# Nanobody variants against a DC1 domain-containing protein

The target is a DC1 domain-containing protein from Musaceae.

Target sequence: MTRIRHFTHPNCVLTLTCQQSFICNGCGVAGYGNSYRCNRCDFDLHESCAKCPQSISCSMHCHSLTLTQSGGCRTCSVCCQTTSQLVYQCGPCGFVAHPLCVQGRRC

Starting nanobody, numbered sequentially along the chain: QWQLVESGGGLVQAGGSLRLSCTASGFTFSNLTMGWYRQTAGNEREWVAFIDSYGRVYYADSVKGRFTISRDNAKNTVYLQMNSLKPEDTAVYYCATDRIMGVISVDNPDYWGQGTPVTVSS

Here is the predicted structure of the unmutated complex.
């Protein structure tokens, strides 16, 4: 996937671009190397954030977590840092996390 | 166990209209960006239109104002209404997706239907 449209940035096509560093506009966490980028909007996504599965299970929570687009800043239940517009959550339980925190990834 | 099935193609005179349908099974359809592509003889498949999970639509310049993409999430179906058809619109039409929440590759999605042929005679 070299050129994509993503629901977090619907107005522009995102192009896979190699960069030294960027801040992912989906999860709010720093990234390095490839990003899906719109130069006009200065918008970047991690490759992993662009391709997040709809549902996951992780050891940090006993229910499945659903990928959602958050309307506001929340606090990650795993690392205690602020989240951005892409989060995994269990709505009934109030569990919220960065995509990278529940997938065990470093940025 | 996934399937994309196009229908509604056929022969039509220039200036006429057709409505294509694509029914999806084995997907969580409401979360997908769906696309229509077409392929003329001897050429690569080209993008025609996309519709995202929020109902936002995007068109290739060659079809703007003539084609309308829409979706019915209750029926797992995406539509392409083709009006003011031209002989240049003659192609096999495919629906496609990447089966990834809210994203589609513009050039080469991973999942395709079998195609439905459309012929526009002069």
């Amino acid at each position: 996937m070299t050129r994509i449209r993503h629901f977090t940035h619907p107005n522009c096509v995102l192009t896979l671009t190699c960069q030294q560093s960027f801040i992912c506009n989906g999860c709010g966490v720093a990234g390095y190397g490839n990003s899906y980028r719109c130069n006009r909007c200065d918008f970047d996504l991690h490759e992993s954030c662009a391709k997040c599965p709809q549902s996951i299970s992780c050891s940090m929570h006993c229910h499945s977590l659903t990928l959602t687009q958050s309307g506001g800043c929340r606090t990650c239940s795993v690392c205690c840092q602020t989240t951005s517009q892409l989060v995994y959550q269990c709505g009934p339980c109030g569990f919220v996390a960065h995509p990278l925190c529940v997938q065990g990834r470093r940025c | 166990q996934w399937q994309l099935v196009e229908s509604g193609g056929g022969l039509v005179q220039a200036g006429g209209s057709l409505r294509l349908s694509c029914t999806a099974s084995g997907f969580t359809f409401s979360n997908l960006t769906m696309g229509w592509y077409r392929q003329t003889a001897g050429n690569e498949r080209e993008w025609v239109a996309f519709i995202d999970s929020y109902g936002r639509v995007y068109y290739a310049d060659s079809v703007k104002g003539r084609f309308t993409i829409s979706r019915d999430n209750a029926k797992n179906t995406v539509y392409l209404q083709m009006n003011s058809l031209k002989p240049e619109d003659t192609a096999v039409y495919y629906c496609a997706t990447d089966r990834i929440m809210g994203v589609i590759s513009v050039d080469n999605p991973d999942y395709w239907g079998q195609g439905t042929p459309v012929t526009v005679s002069s």

Every structure and effect described here is a computed prediction, and none rests on a binding measurement.

## CDR1 beside target Gln54

Q: What happens when the binder's Asn31 is changed to Ile?

A: Predicted affinity increases. Asn31, in CDR1, rests against target Gln54 and hydrogen bonds to it. Ile keeps the packing but cannot make the bond, and elsewhere binder Met101 loses its contact with target Phe7. The contacts alone do not explain the gain, though a nonpolar side chain may fit better against Gln54. Ile31 is carried forward in the running best.

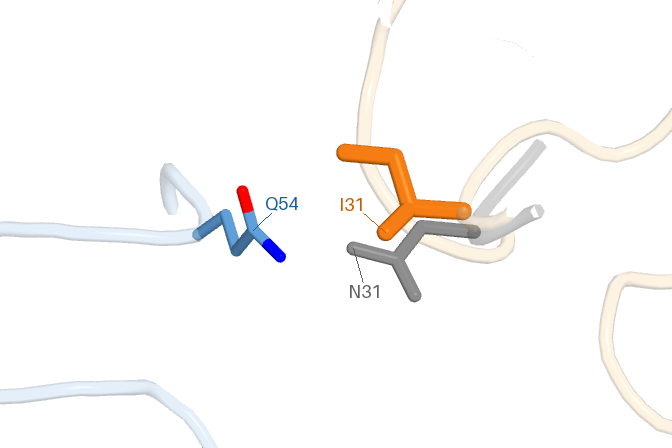
Asn31 to Ile beside target Gln54, with the old side chain in gray, the new one in orange and the target in blue. In every panel, a dashed line is a polar contact in that particular model; the discussion ignores those that don't recur across predictions.

## CDR3 along the target's N-terminal residues

Q: In CDR3, how does the binder respond to changing Val106 to Leu?

A: Predicted affinity decreases, so Val stays. Val106 makes a backbone-to-backbone hydrogen bond with target Arg3 and packs against target Arg3, Ile4 and Val13. Leu keeps all of these, which leaves the cause unclear. One possibility is that Val, branched close to the backbone, better suits the extended shape needed to pair with a target strand.

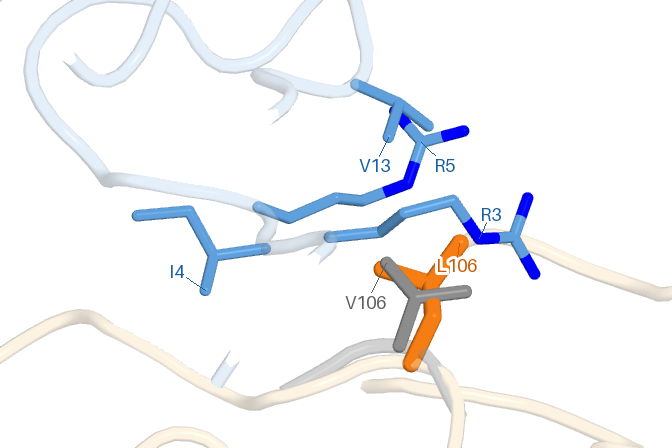
Val106 to Leu, with target Arg3, Ile4, Arg5 and Val13.

Q: What about a charge at the same position, Val106 to Asp?

A: This mutant shows a large decrease in predicted affinity. No reliable bound arrangement emerges, so its contacts cannot be described. Asp is costly to remove from water and tends to disfavor strands, and either trait could count against it where Val lies beside the target's nonpolar Ile4 and Val13.

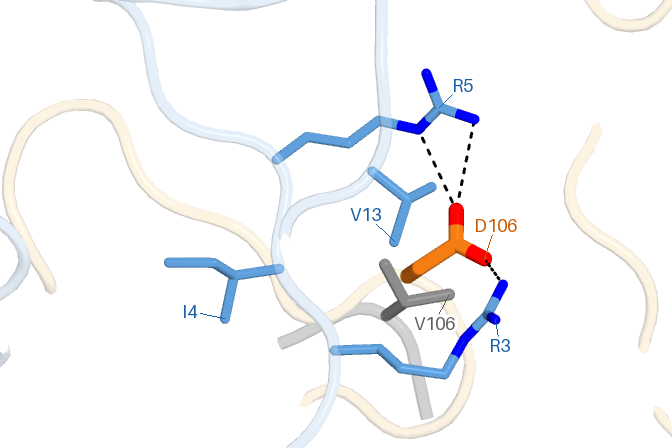
Val106 to Asp, shown with target Arg3, Ile4, Arg5 and Val13.

Q: One residue earlier in the binder, what does Ser105 to Arg do?

A: Predicted affinity decreases sharply, and Ser is retained. The small Ser105 sits against target Met1, whereas the Arg mutant cannot be placed on the target with confidence. A long, positive side chain might be crowded here or repelled by nearby target Arg3, but there is no dependable structure to confirm either idea.

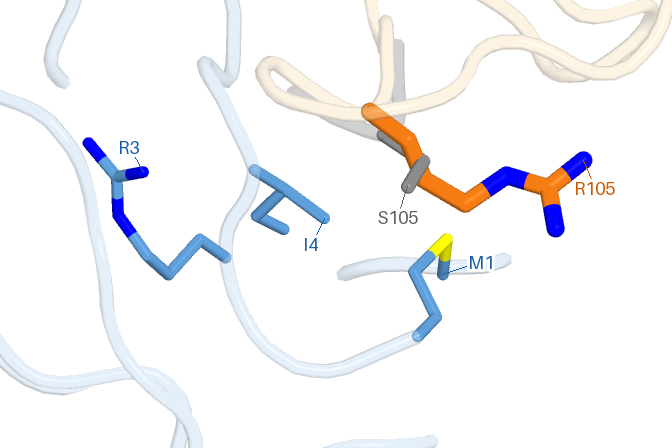
Ser105 to Arg near target Met1, Arg3 and Ile4.

## CDR2 around target Arg5

Q: How does the binder fare with Tyr58 to Leu in CDR2?

A: There is a large decrease in predicted affinity. Tyr58 touches both Arg5 on the target's strand and Pro10 in the following loop, while Leu reaches only Arg5. Binder Met101 regains its contact with target Phe7, without making up the difference. The broad Tyr side chain probably spans a gap that Leu cannot, and it remains in the running best.

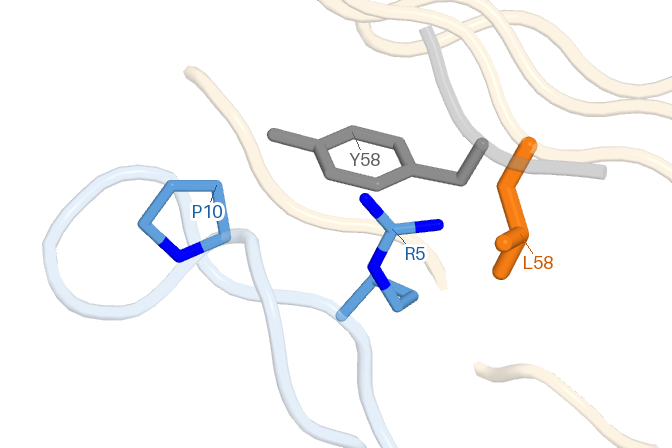
Tyr58 to Leu, with target Arg5 and Pro10.

Q: Also in CDR2, what is the effect of Phe50 to Leu?

A: Predicted affinity is about the same, and the change is not adopted. Phe and Leu each lie against target Arg5, which suggests that this contact does not need an aromatic ring.

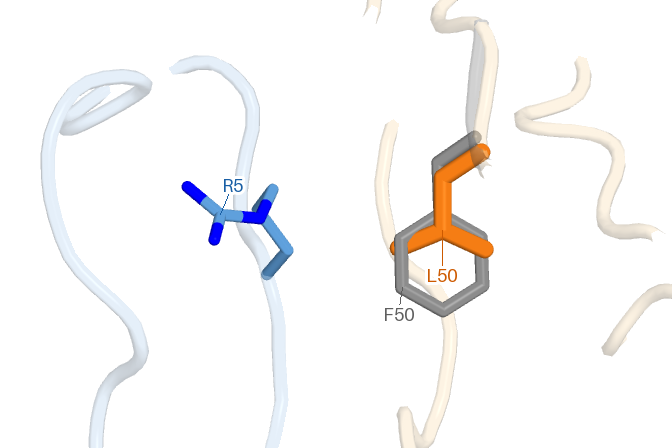
Phe50 to Leu beside target Arg5.

Q: And if the change is Phe50 to Asp?

A: Predicted affinity increases, and Asp50 joins Ile31 in the running best. Asp still packs against target Arg5 and adds a salt bridge to it. Elsewhere, binder Tyr58 gains a hydrogen bond to target Asn11, and binder Val106 stops packing against target Arg3. Pairing a negative side chain with the positive Arg5 plausibly contributes, although removing the bulky ring could also matter.

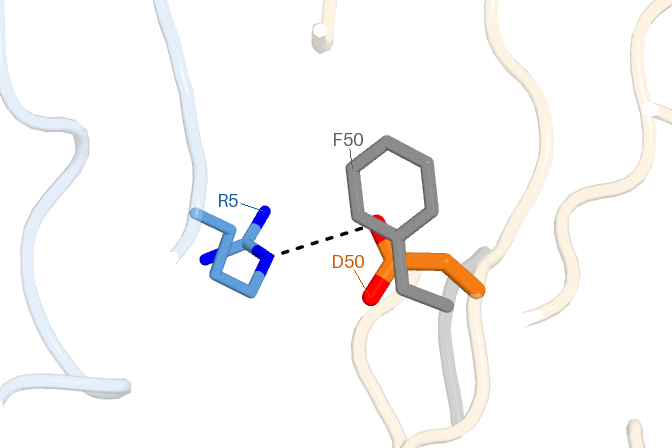
Phe50 to Asp beside target Arg5.

## CDR3 and CDR2 on the target's loops

Q: Back in CDR3, what follows from changing Met101 to Leu?

A: Predicted affinity decreases steeply. In the running best, Met101 lies against target Gln54 and Leu67, but the Leu mutant yields no trustworthy model of the complex. Both side chains are nonpolar and similar in size, so shape is a likely factor. The flexible, unbranched Met may settle where a forked Leu cannot, and it is kept.

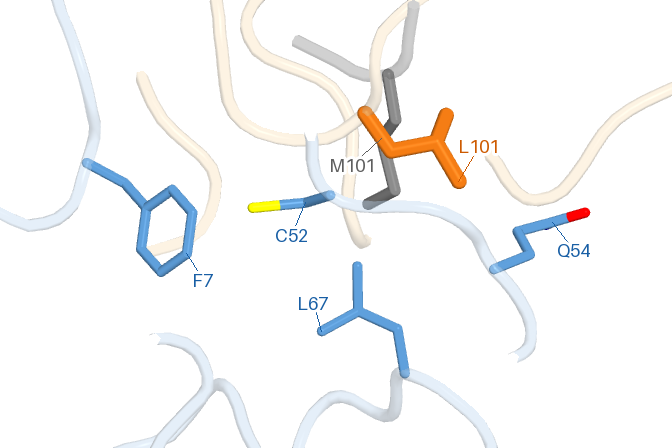
Met101 to Leu among target Phe7, Cys52, Gln54 and Leu67.

Q: What does removing a CDR2 side chain do, with Arg56 to Gly?

A: The change decreases predicted affinity, so Arg stays. Arg56 hydrogen bonds to the backbone of target Phe7 and leans on target Pro10, while Gly makes no lasting contact. Binder Asp50 also loses its packing against target Arg5, and binder Tyr58 its bond to target Asn11, although binder Val106 again packs against target Arg3. The cost may come from both the missing side chain and a looser CDR2.

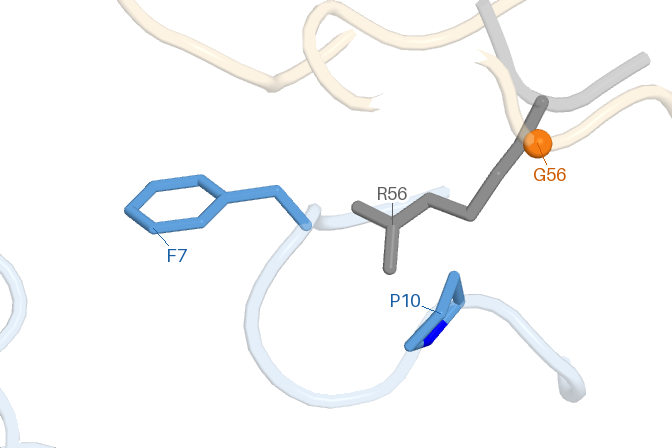
Arg56 to Gly, with target Phe7 and Pro10.

## Binder position 50 opposite target Arg5

Q: How does Asp50 to Ile compare with the running best?

A: Predicted affinity is essentially unchanged, and Asp50 is retained. The salt bridge disappears, and Ile only grazes target Arg5. Meanwhile, binder Tyr58 shifts its hydrogen bond from target Asn11 to the backbone of target Pro10, and binder Val106 recovers its packing against target Arg3. These adjustments may compensate. In any case, the salt bridge does not appear essential.

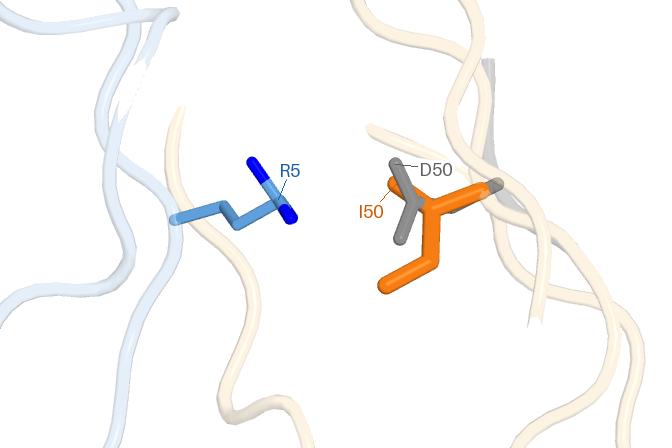
Asp50 to Ile next to target Arg5.

Q: What if that position takes a large ring, Asp50 to Trp?

A: Here predicted affinity decreases, and Asp stays. Trp packs against target Arg5 without a salt bridge, while binder Val106 regains its packing against target Arg3. Lost charge cannot be the whole explanation, since Ile is also neutral. Phe, Leu and Trp all press on Arg5 without pairing its charge, so the site may prefer a residue that either pairs with Arg5 or leaves it room.

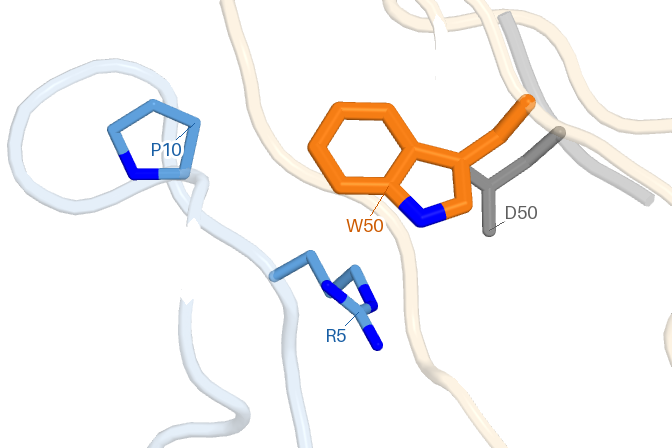
Asp50 to Trp, with target Arg5 and Pro10.

## The surface around target His6 and Phe7

Q: In the middle of CDR3, what comes of Val103 to Tyr?

A: Predicted affinity increases, and Tyr103 enters the running best. Val touches Ile4 and His6 on the target's strand. Tyr keeps those contacts, extends to Ala50 and Lys51 in a target helix, and hydrogen bonds to target Tyr36. The longer ring with its polar tip probably helps by covering surface beyond the reach of Val.

CDR2 adjusts as well. Binder Arg56 loses its bond to the backbone of target Phe7. Binder Tyr58 gives up its packing against target Pro10 and its bond to target Asn11, and bonds to the Pro10 backbone instead.

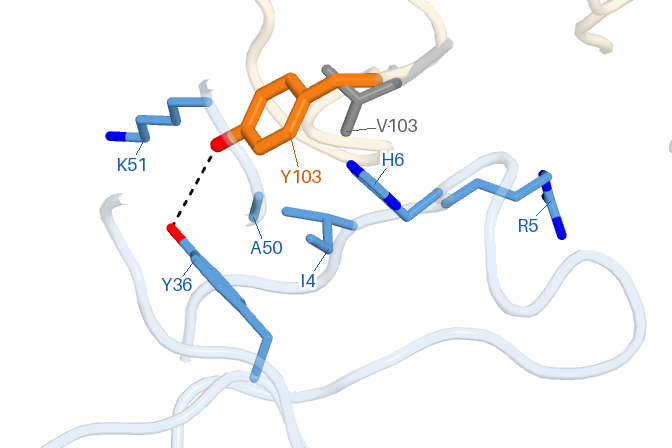
Val103 to Tyr among target Ile4, Arg5, His6, Tyr36, Ala50 and Lys51.

Q: What happens when the neighboring binder residue gains a side chain, Gly102 to His?

A: The result is a decrease in predicted affinity. Gly102 makes a main-chain hydrogen bond with the backbone of target Phe7. His preserves it and also packs against Phe7, so lost contacts are not the explanation. Gly can adopt backbone angles that strain other residues, and CDR3 may need that freedom here.

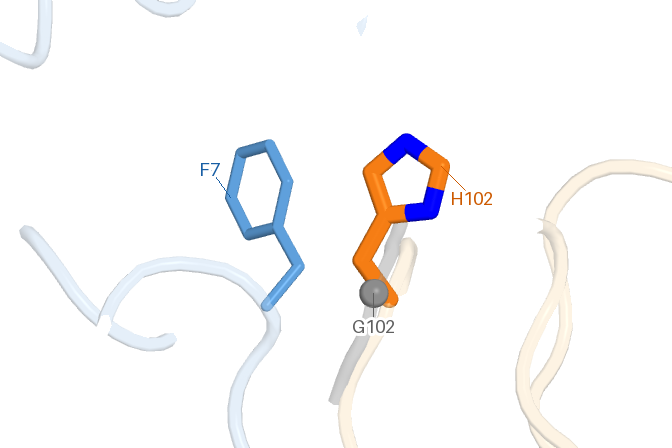
Gly102 to His beside target Phe7.

Q: Over in CDR2, how does Tyr54 to Pro turn out?

A: Predicted affinity holds about level, and Tyr is left in place. In the running best, Tyr54 only brushes target Gln69, and Pro has no persistent contact with the target. With so little to lose, this position seems able to absorb even a drastic change in chemistry.

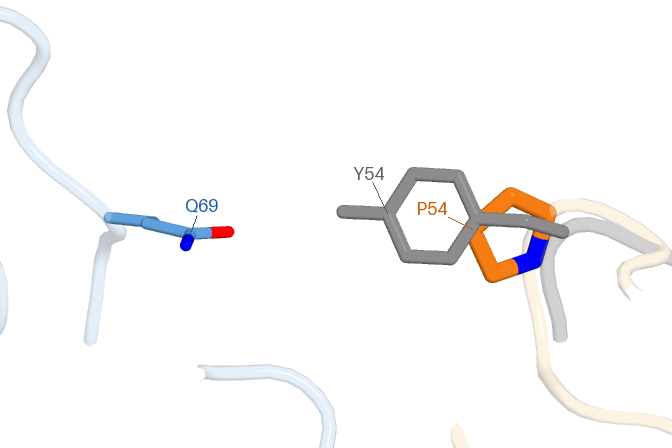
Tyr54 to Pro, with target Gln69.

Q: Returning to CDR3, what does Gly102 to Tyr do?

A: Predicted affinity decreases greatly, and Gly102 is kept. Like His, Tyr maintains the backbone bond with target Phe7 and adds packing against that residue. This time, binder Tyr103 also loses its hydrogen bond to target Tyr36. Both mutants fit the idea that a ring here strains the loop, with the larger ring disturbing its neighbor too. An added contact need not be an improvement.

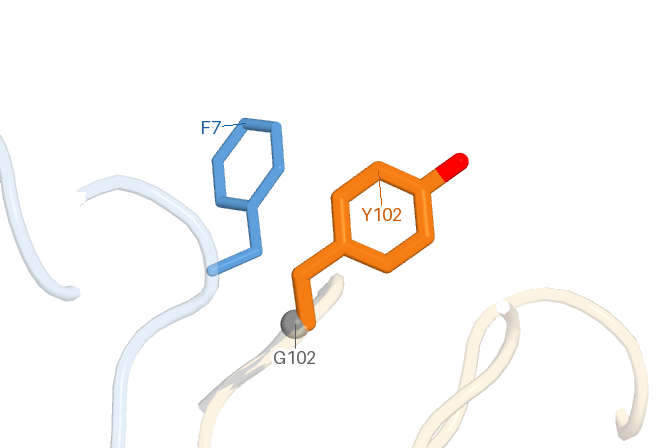
Gly102 to Tyr beside target Phe7.

## CDR3 opposite target Arg3 and Arg5

Q: What is the effect of lengthening an acidic binder residue, Asp107 to Glu?

A: Predicted affinity shows no clear change, so Asp remains. Either residue forms a salt bridge with target Arg3. Glu also packs against Arg3, and binder Val106 picks up a contact with target Val13, with no evident benefit. The flexible Arg3 appears to accommodate either length of acid.

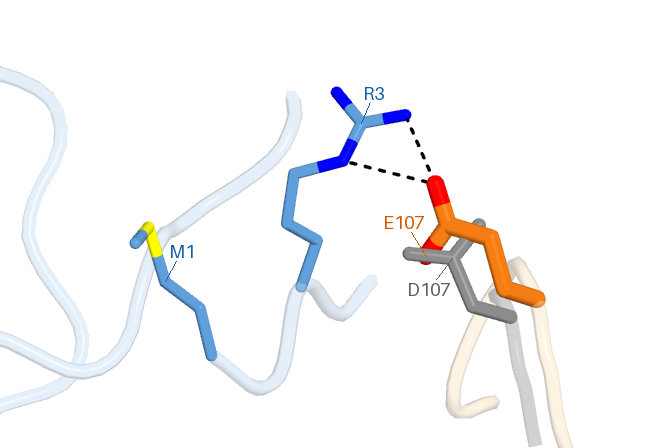
Asp107 to Glu near target Met1 and Arg3.

Q: How does the binder fare with Ile104 to Asp, across from target Arg5?

A: A large decrease in predicted affinity follows, and Ile is retained. Ile104 pairs its backbone with that of target Arg5, but the mutant's placement is too uncertain to assign contacts. An acid near Arg5 might look attractive, yet this position binds through its main chain. Ile favors a strand shape and Asp generally does not, which may explain the result and echoes Val106 to Asp.

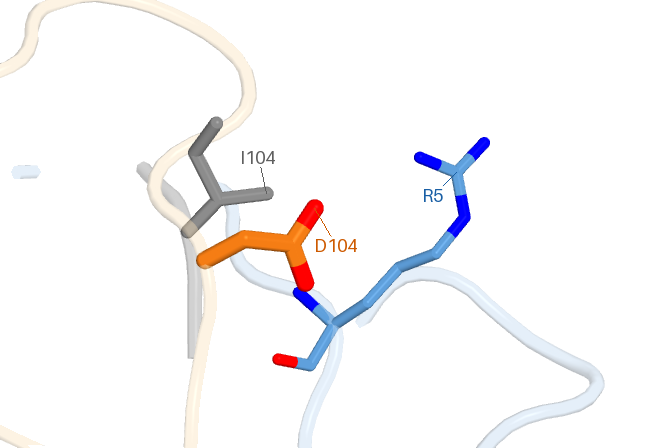
Ile104 to Asp, with target Arg5.

## The whole interface

The overall best design combines Asn31 to Ile, Phe50 to Asp and Val103 to Tyr. Its predicted affinity is far higher than that of the starting nanobody, and its interface is modelled with confidence.

Final sequence: QWQLVESGGGLVQAGGSLRLSCTASGFTFSILTMGWYRQTAGNEREWVADIDSYGRVYYADSVKGRFTISRDNAKNTVYLQMNSLKPEDTAVYYCATDRIMGYISVDNPDYWGQGTPVTVSS

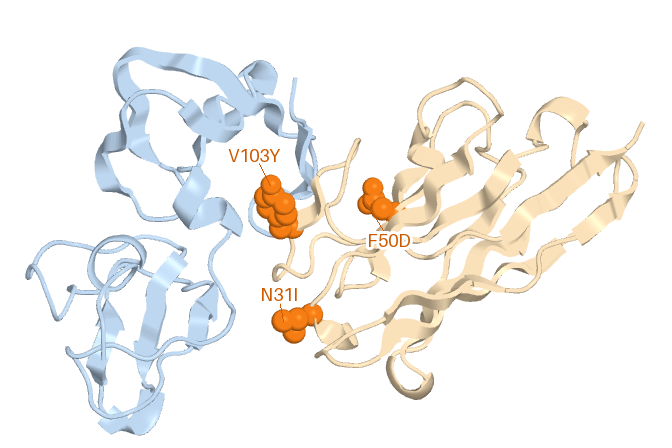
The whole final complex, with the target in pale blue, the binder in pale orange and the side chains that differ from the start as orange spheres.

The predictions favor a binder whose CDR3 runs along the target's N-terminal strand, with binder Gly102, Ile104 and Val106 bonding backbone to backbone with target Phe7, Arg5 and Arg3, respectively. Among the residues compared, they prefer Gly at 102, nonpolar residues branched near the backbone at 104 and 106, and the small Ser at 105. Binder Tyr103 reaches target Tyr36 and the nearby helix, the flexible Met101 meets target Gln54 and Leu67, and either Asp or Glu at 107 pairs with target Arg3.

Outside CDR3, the predictions favor nonpolar Ile at binder position 31, Arg at 56 against target Pro10, and Tyr at 58 spanning target Arg5 and Pro10. Binder position 50 does about equally well with Asp or Ile, and position 54 tolerates Pro in place of Tyr.

The binder changes predicted to cost most are Asp at 104 or 106, Arg at 105, Leu at 58 or 101, and Tyr at 102. Trp at 50, Gly at 56, His at 102 and Leu at 106 carry smaller predicted penalties and are also best avoided.